The binder covered a largely helical surface of the tail tube GTA-gp10-like protein from Sphingomonadaceae, where aliphatic and aromatic side chains lay alongside several polar and acidic ones. All structures and binding outcomes described here were predicted by computation, and none was measured.

Target sequence: MANKLKGEVAFNACGSNFTLVMDFNALCEIDTDLGISIDEIGAKLAGSAPTIRSVFRIGLAAKHGAMTDLEAGRLIGDIGPTKAAELLAEALQASFPEVAKPGADPRAAPGKPAPKKPRGTTGRP

Starting binder sequence: DKEEKIKEAKKKFKEESEEITKEFKEKIKRAAGSSGNSETIRFLIAQLFFKLFTLLFEFLKIVSKILQ

Structure prediction before any mutation:
């Protein structure tokens, strides 16, 4: 069972239980394992479906050890890529609860993280 | 058709993701230049990823609806 106090998010896929963690070590592995600097991550996520799969794999490695991109891809195929993205955001928030709290960082106070629905992205082609 | 709609949604997601990354790159640069406070930099990096994963989630919801 996942412990959200440790930044863990549980999900079930392919008949097994998995735990996703997106702590700072996982974010560093995106740099070292994938060769993607923080400056480039937005462009890579937007332009590369294999990057999304590899990020998910990295998040699983903390609790499940070494995993191939193919294995991570099978899990994403079962739960759906939308659920996978939701889990990544939840895991990140579990490790860094203050990312959604503007009062915890005065420089972030004017800008709250955008809520998922009110931005109106679905209403714009 | 469906392929064209998916391409347009992906382009929009790409543009928004690049814009938010550029915004946070500047914030991280300022934080590194003024004090080099690793806690502030780690928080900004986490905030960037949170926003990017949220955008990804919304994009994939659109793709899922197009494919239905």

The 68-residue minibinder met this surface with two helices. Its first helix ran past target Asp39, Gly42, Leu45 and Ala46, while its second presented a face rich in phenylalanine and leucine. Each variant was made from, and compared with, the best design up to that point, termed the parent sequence.

K14R and A31M, both in the first helix, left predicted binding essentially unchanged and were not retained. Arginine kept the positive charge of binder Lys14 and rested against target Ala46 as the lysine had. Binder position 31 made no consistent contact with the target as either alanine or methionine.

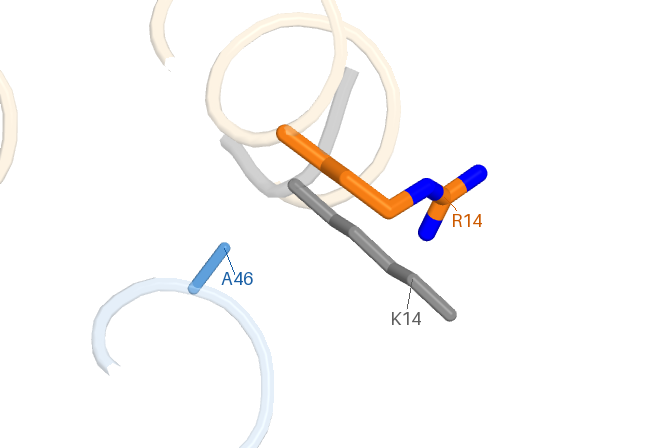
K14R beside target Ala46, with the old side chain in gray, the new one in orange and the target in blue. Here and below, any dashes link polar atoms that lie close in one sampled model; the text follows the consensus of the predictions, so the two can differ.

The variant carrying K10H and F50L ranked lower than the parent sequence and was discarded. Binder Lys10, in the first helix, had only grazed target Ala46 and Gly47, whereas Phe50, in the second, had lain against target Leu92, Gln93 and Val99. Leucine may have covered that patch less fully than the ring, but the variant could not be placed reliably on the target, and neither mutation was tested alone.

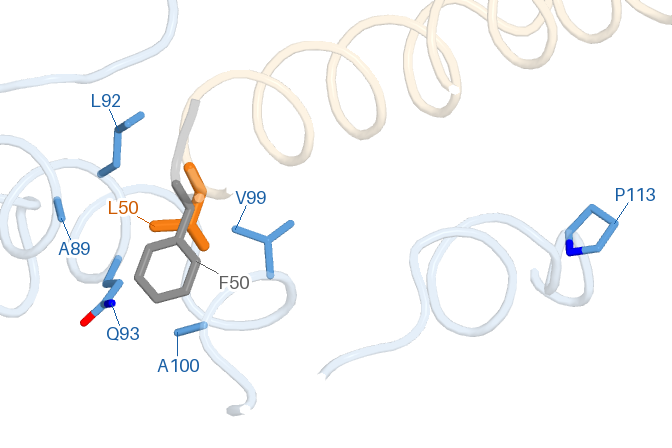
F50L with target Ala89, Leu92, Gln93, Val99, Ala100 and Pro113.

Combining F49L with F53A in the second helix was predicted to impair binding, so both phenylalanines stayed. Binder Phe49 had contacted target Leu27, Ile30, Ile38 and Ile41, and binder Phe53 had sat among target Met22, Leu45, Val55, Leu88, Ala89 and Leu92. No dependable binding geometry emerged for the variant. Shrinking both side chains probably left hydrophobic space unfilled.

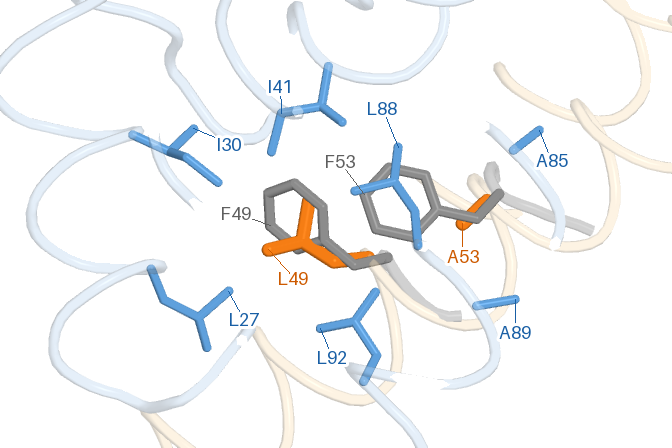
F53A and F49L with target Leu27, Ile30, Ile41, Ala85, Leu88, Ala89 and Leu92.

With T21V alone, the modelled interaction became weaker, and the mutation was dropped. Binder Thr21, in the first helix, had rested against target Asp39. Valine is similar in size but has a methyl in place of the hydroxyl, which may be less suitable beside a carboxylate. This remained an inference, because no hydrogen bond had been identified for the threonine and the variant's placement was uncertain.

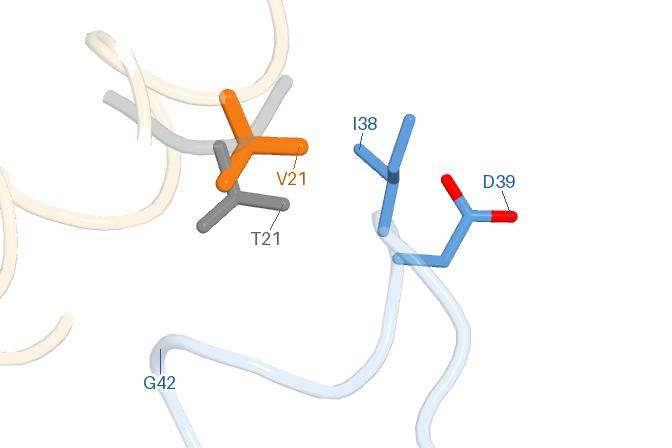
T21V with target Ile38, Asp39 and Gly42.

F24Y together with F50Y gave a far better predicted binder, which became the parent sequence. Binder position 24, in the first helix, had no stable target contact before or after. Binder Tyr50 preserved the contacts with target Leu92, Gln93 and Val99 and also reached Ala89 and Ala100. A ring tipped with a hydroxyl plausibly suited this partly polar patch. The contacts pointed to position 50, although an indirect contribution from binder Tyr24 could not be excluded.

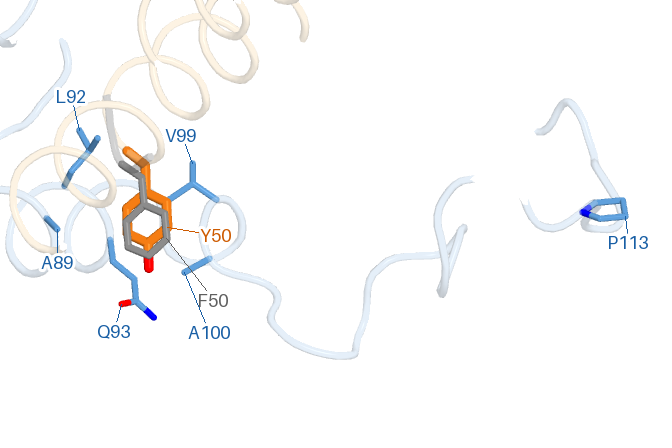
F50Y with target Ala89, Leu92, Gln93, Val99, Ala100 and Pro113.

The single mutation F53L was predicted to destabilize the complex severely and was rejected. The binder's ring had occupied the hydrophobic pocket that included target Met22, Val55 and Leu88, and with leucine there the binder had no well-defined position. Since leucine is also nonpolar, the pocket appeared to require the size or flat shape of phenylalanine as well as its hydrophobicity.

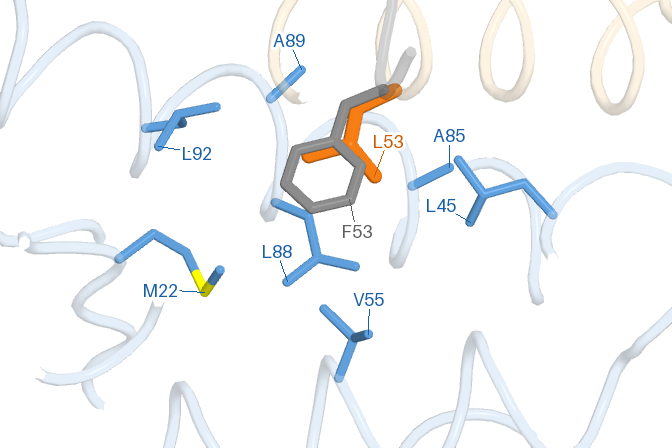
F53L with target Met22, Leu45, Val55, Ala85, Leu88, Ala89 and Leu92.

S17T and R42K strengthened the modelled interaction, and both entered the parent sequence. In the first helix, binder Thr17 lay against target Gly42 as serine had, and in the second, binder Lys42 took over the arginine's contact with target Phe24. Binder Leu52 also regained a contact with target Leu45 that had been present in the starting design. Threonine's extra methyl may have fitted the space left open by glycine, but the effects of the two mutations were not separated.

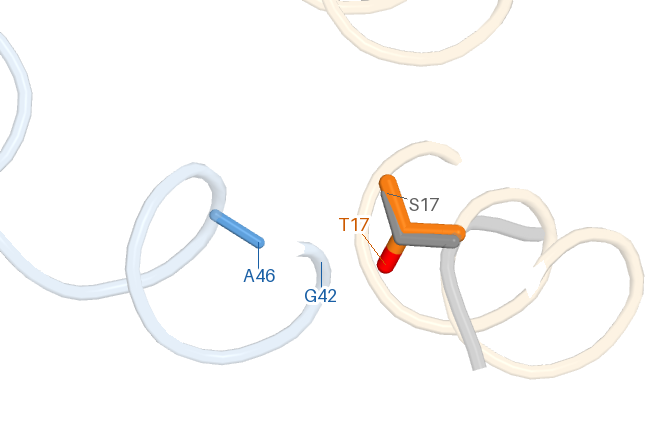
S17T with target Gly42 and Ala46.

F43L, in the second helix, produced a poorer predicted binder and was not kept. Binder Phe43 had spanned target Glu98 and Val99, whereas leucine touched only Glu98. The smaller side chain seemed unable to reach the nonpolar surface of the valine, which could account for the decline.

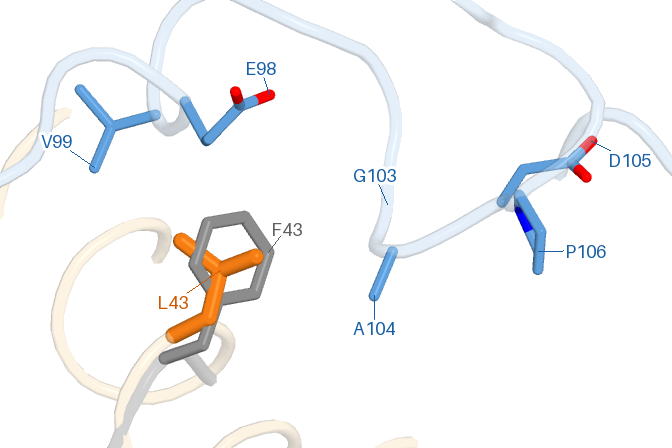
F43L with target Glu98, Val99, Gly103, Ala104, Asp105 and Pro106.

The Q47S variant ranked about level with the parent sequence, which therefore stood. Glutamine and serine at this second-helix position both merely brushed target Val99. A backbone hydrogen bond between binder Leu60 and target Thr82 disappeared without evident cost.

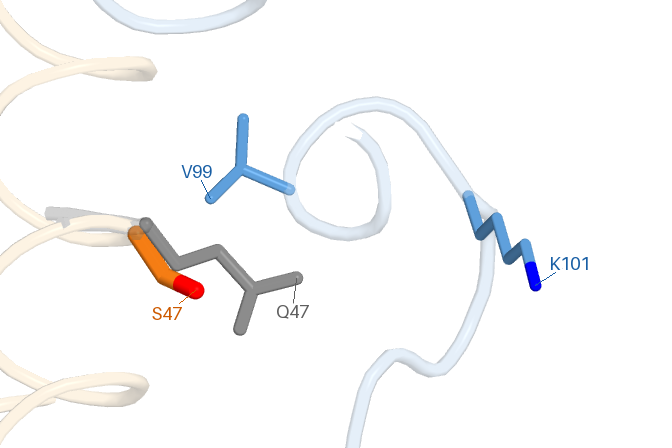
Q47S with target Val99 and Lys101.

Pairing A46P with F53A made the modelled interaction much weaker, and neither was carried forward. Binder Ala46 had sat against target Phe96, and binder Phe53 had filled its hydrophobic pocket. The variant yielded no trustworthy arrangement of the complex. Proline lacks the amide hydrogen needed for helical hydrogen bonding and may have distorted the second helix, although F53L suggested that losing the ring could have been enough.

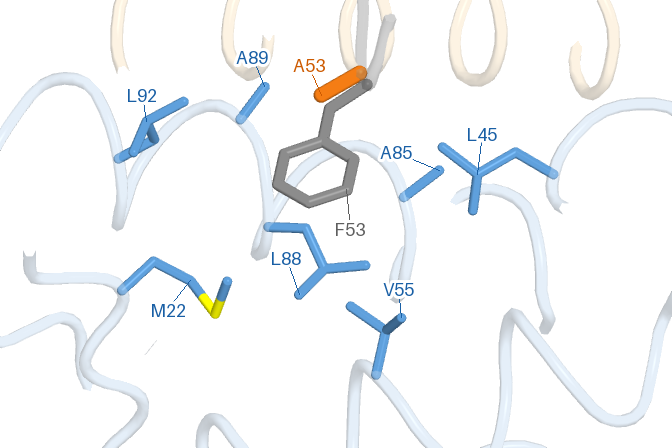
F53A, with the variant superimposed on the parent pose, among target Met22, Leu45, Val55, Ala85, Leu88, Ala89 and Leu92.

S64D, near the end of the second helix, was predicted to improve binding and was adopted into the parent sequence. Binder Ser64 had formed a hydrogen bond with target Thr82, and aspartate maintained it, while the backbone hydrogen bond between binder Leu60 and that threonine was lost. A charged carboxylate can accept a hydrogen bond more effectively than a serine hydroxyl, which offered a possible reason for the gain.

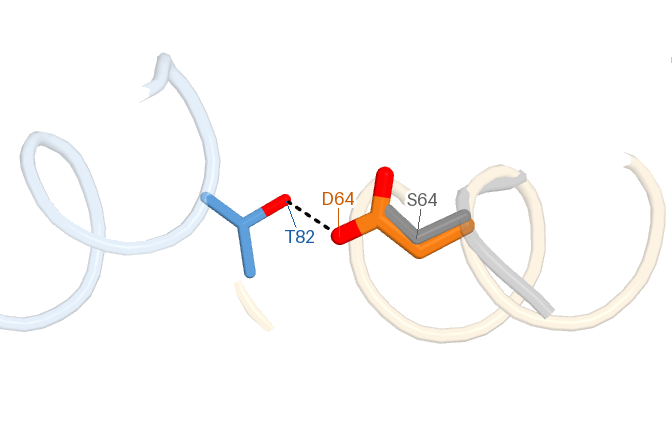
S64D beside target Thr82.

The variant with A46M and D64Y ranked far lower and was set aside. In the parent sequence, binder Ala46 had adjoined target Phe96, and binder Asp64 had bonded to target Thr82. Methionine may have crowded a site suited to a small residue, and tyrosine replaced the compact carboxylate with a bulky ring. The variant's position was too uncertain to show which mattered more.

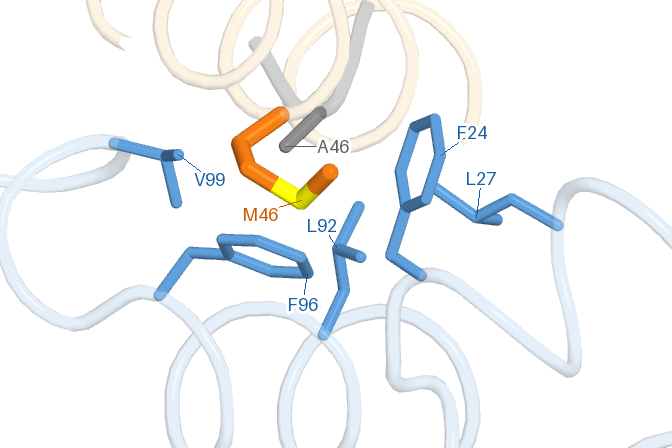
A46M, with the variant superimposed on the parent pose, among target Phe24, Leu27, Leu92, Phe96 and Val99.

F43H combined with L60P was predicted to impair binding greatly, leaving the parent sequence in place. Binder Phe43 had covered target Glu98 and Val99, and binder Leu60 had lain over target Pro81 and Thr82. Contacts for the replacements could not be assigned with confidence. Histidine is smaller and more polar than phenylalanine, and proline could have kinked the second helix, so either or both may have been responsible.

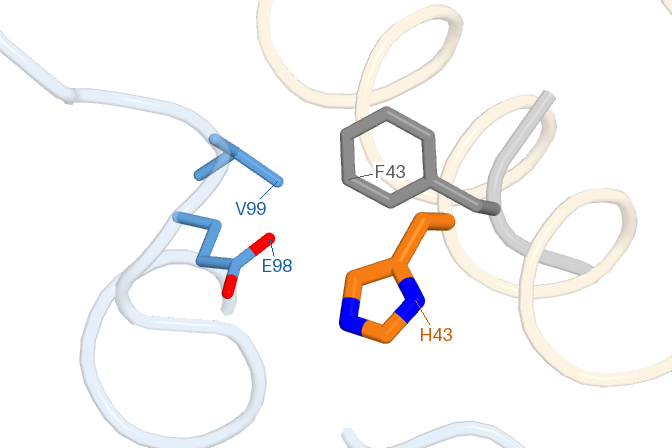
F43H with target Glu98 and Val99.

Introducing K14S and K42M yielded a much poorer predicted binder, and both lysines were retained. Binder position 14 only skimmed target Ala46 as either lysine or serine. Binder Met42 kept the contact with target Phe24 and added Leu27, while binder Ile45 lost its contact with target Phe24. These modest shifts did not readily explain so large a decline. The removal of two positive charges might have contributed, given the acidic residues on this target surface.

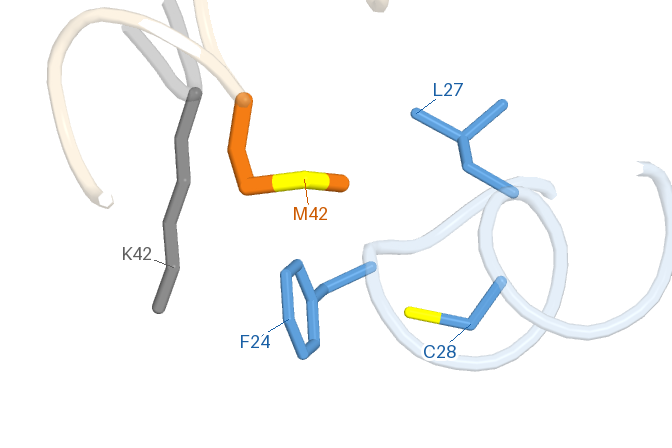
K42M with target Phe24, Leu27 and Cys28.

K10F with F49Y had no appreciable effect on the modelled interaction, and the pair was not adopted. Binder Phe10 settled against target Ala46, which lysine had scarcely reached, but binder Phe13 lost contact with target Leu45. Binder Tyr49 met target Leu27, Ile30 and Ile41 just as phenylalanine had. That site appeared to accept either ring, although opposing effects of the two mutations remained possible.

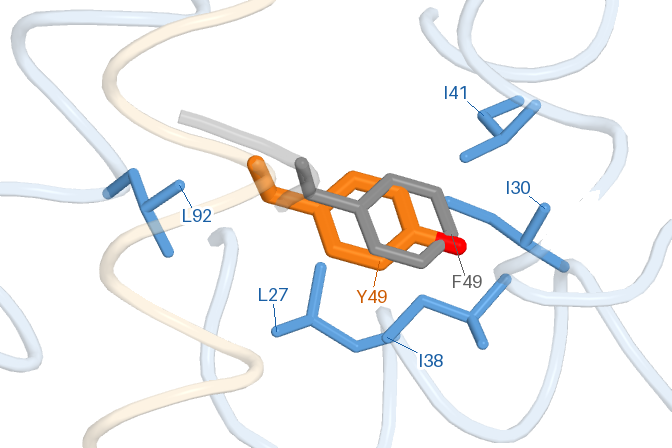
F49Y with target Leu27, Ile30, Ile38, Ile41 and Leu92.

After K61R, in the second helix, predicted binding was much the same, and the parent sequence was unchanged. Arginine leaned against target Thr82, with which binder Lys61 had made only glancing contact. The charge was conserved, and the closer approach brought no evident benefit.

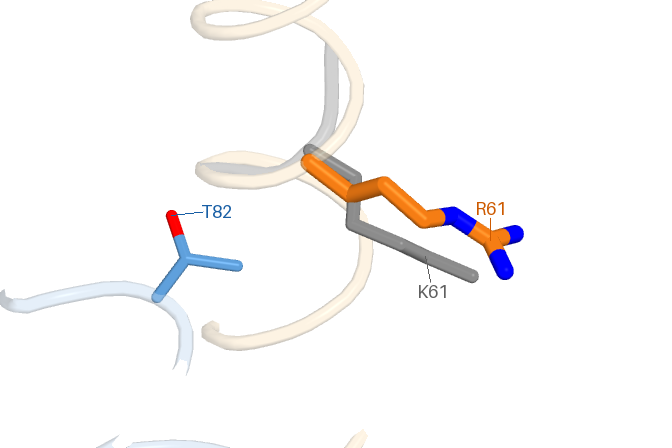
K61R beside target Thr82.

The best design overall carried S17T, F24Y, R42K, F50Y and S64D. It ranked far higher than the starting binder, and its interface was predicted with confidence.

Final binder sequence: DKEEKIKEAKKKFKEETEEITKEYKEKIKRAAGSSGNSETIKFLIAQLFYKLFTLLFEFLKIVDKILQ

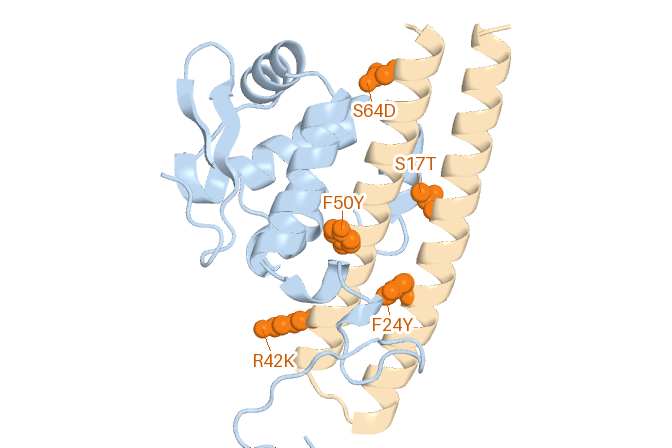
The whole final complex, with the target in pale blue, the binder in pale orange and the side chains that differ from the start as orange spheres.

Taken together, the predictions favored a binder with an aromatic face on its second helix. On that face, Phe53 filled the pocket around target Met22, Val55 and Leu88, a ring at position 49 covered target Leu27, Ile30 and Ile41, and Phe43 reached target Glu98 and Val99. Binder Tyr50, introduced alongside Tyr24, suited the patch around target Gln93, and binder Phe13, Ile45, Leu52, Leu56, Phe57 and Leu60 supplied further nonpolar contacts but were never varied. Around this core, the models preferred threonine to valine at binder position 21, beside target Asp39, which also formed a salt bridge with binder Lys25. They also preferred aspartate at binder position 64, hydrogen-bonded to target Thr82, and binder Thr17 and Lys42 as a pair. The clearest changes to avoid in the binder were replacing the rings at positions 43 and 53 with smaller side chains and removing the hydroxyl at position 21. On the less direct evidence of paired mutations, the predictions also disfavored leucine at position 50, proline within the second helix, bulky residues at positions 46 and 64, and the joint loss of positive charge at positions 14 and 42.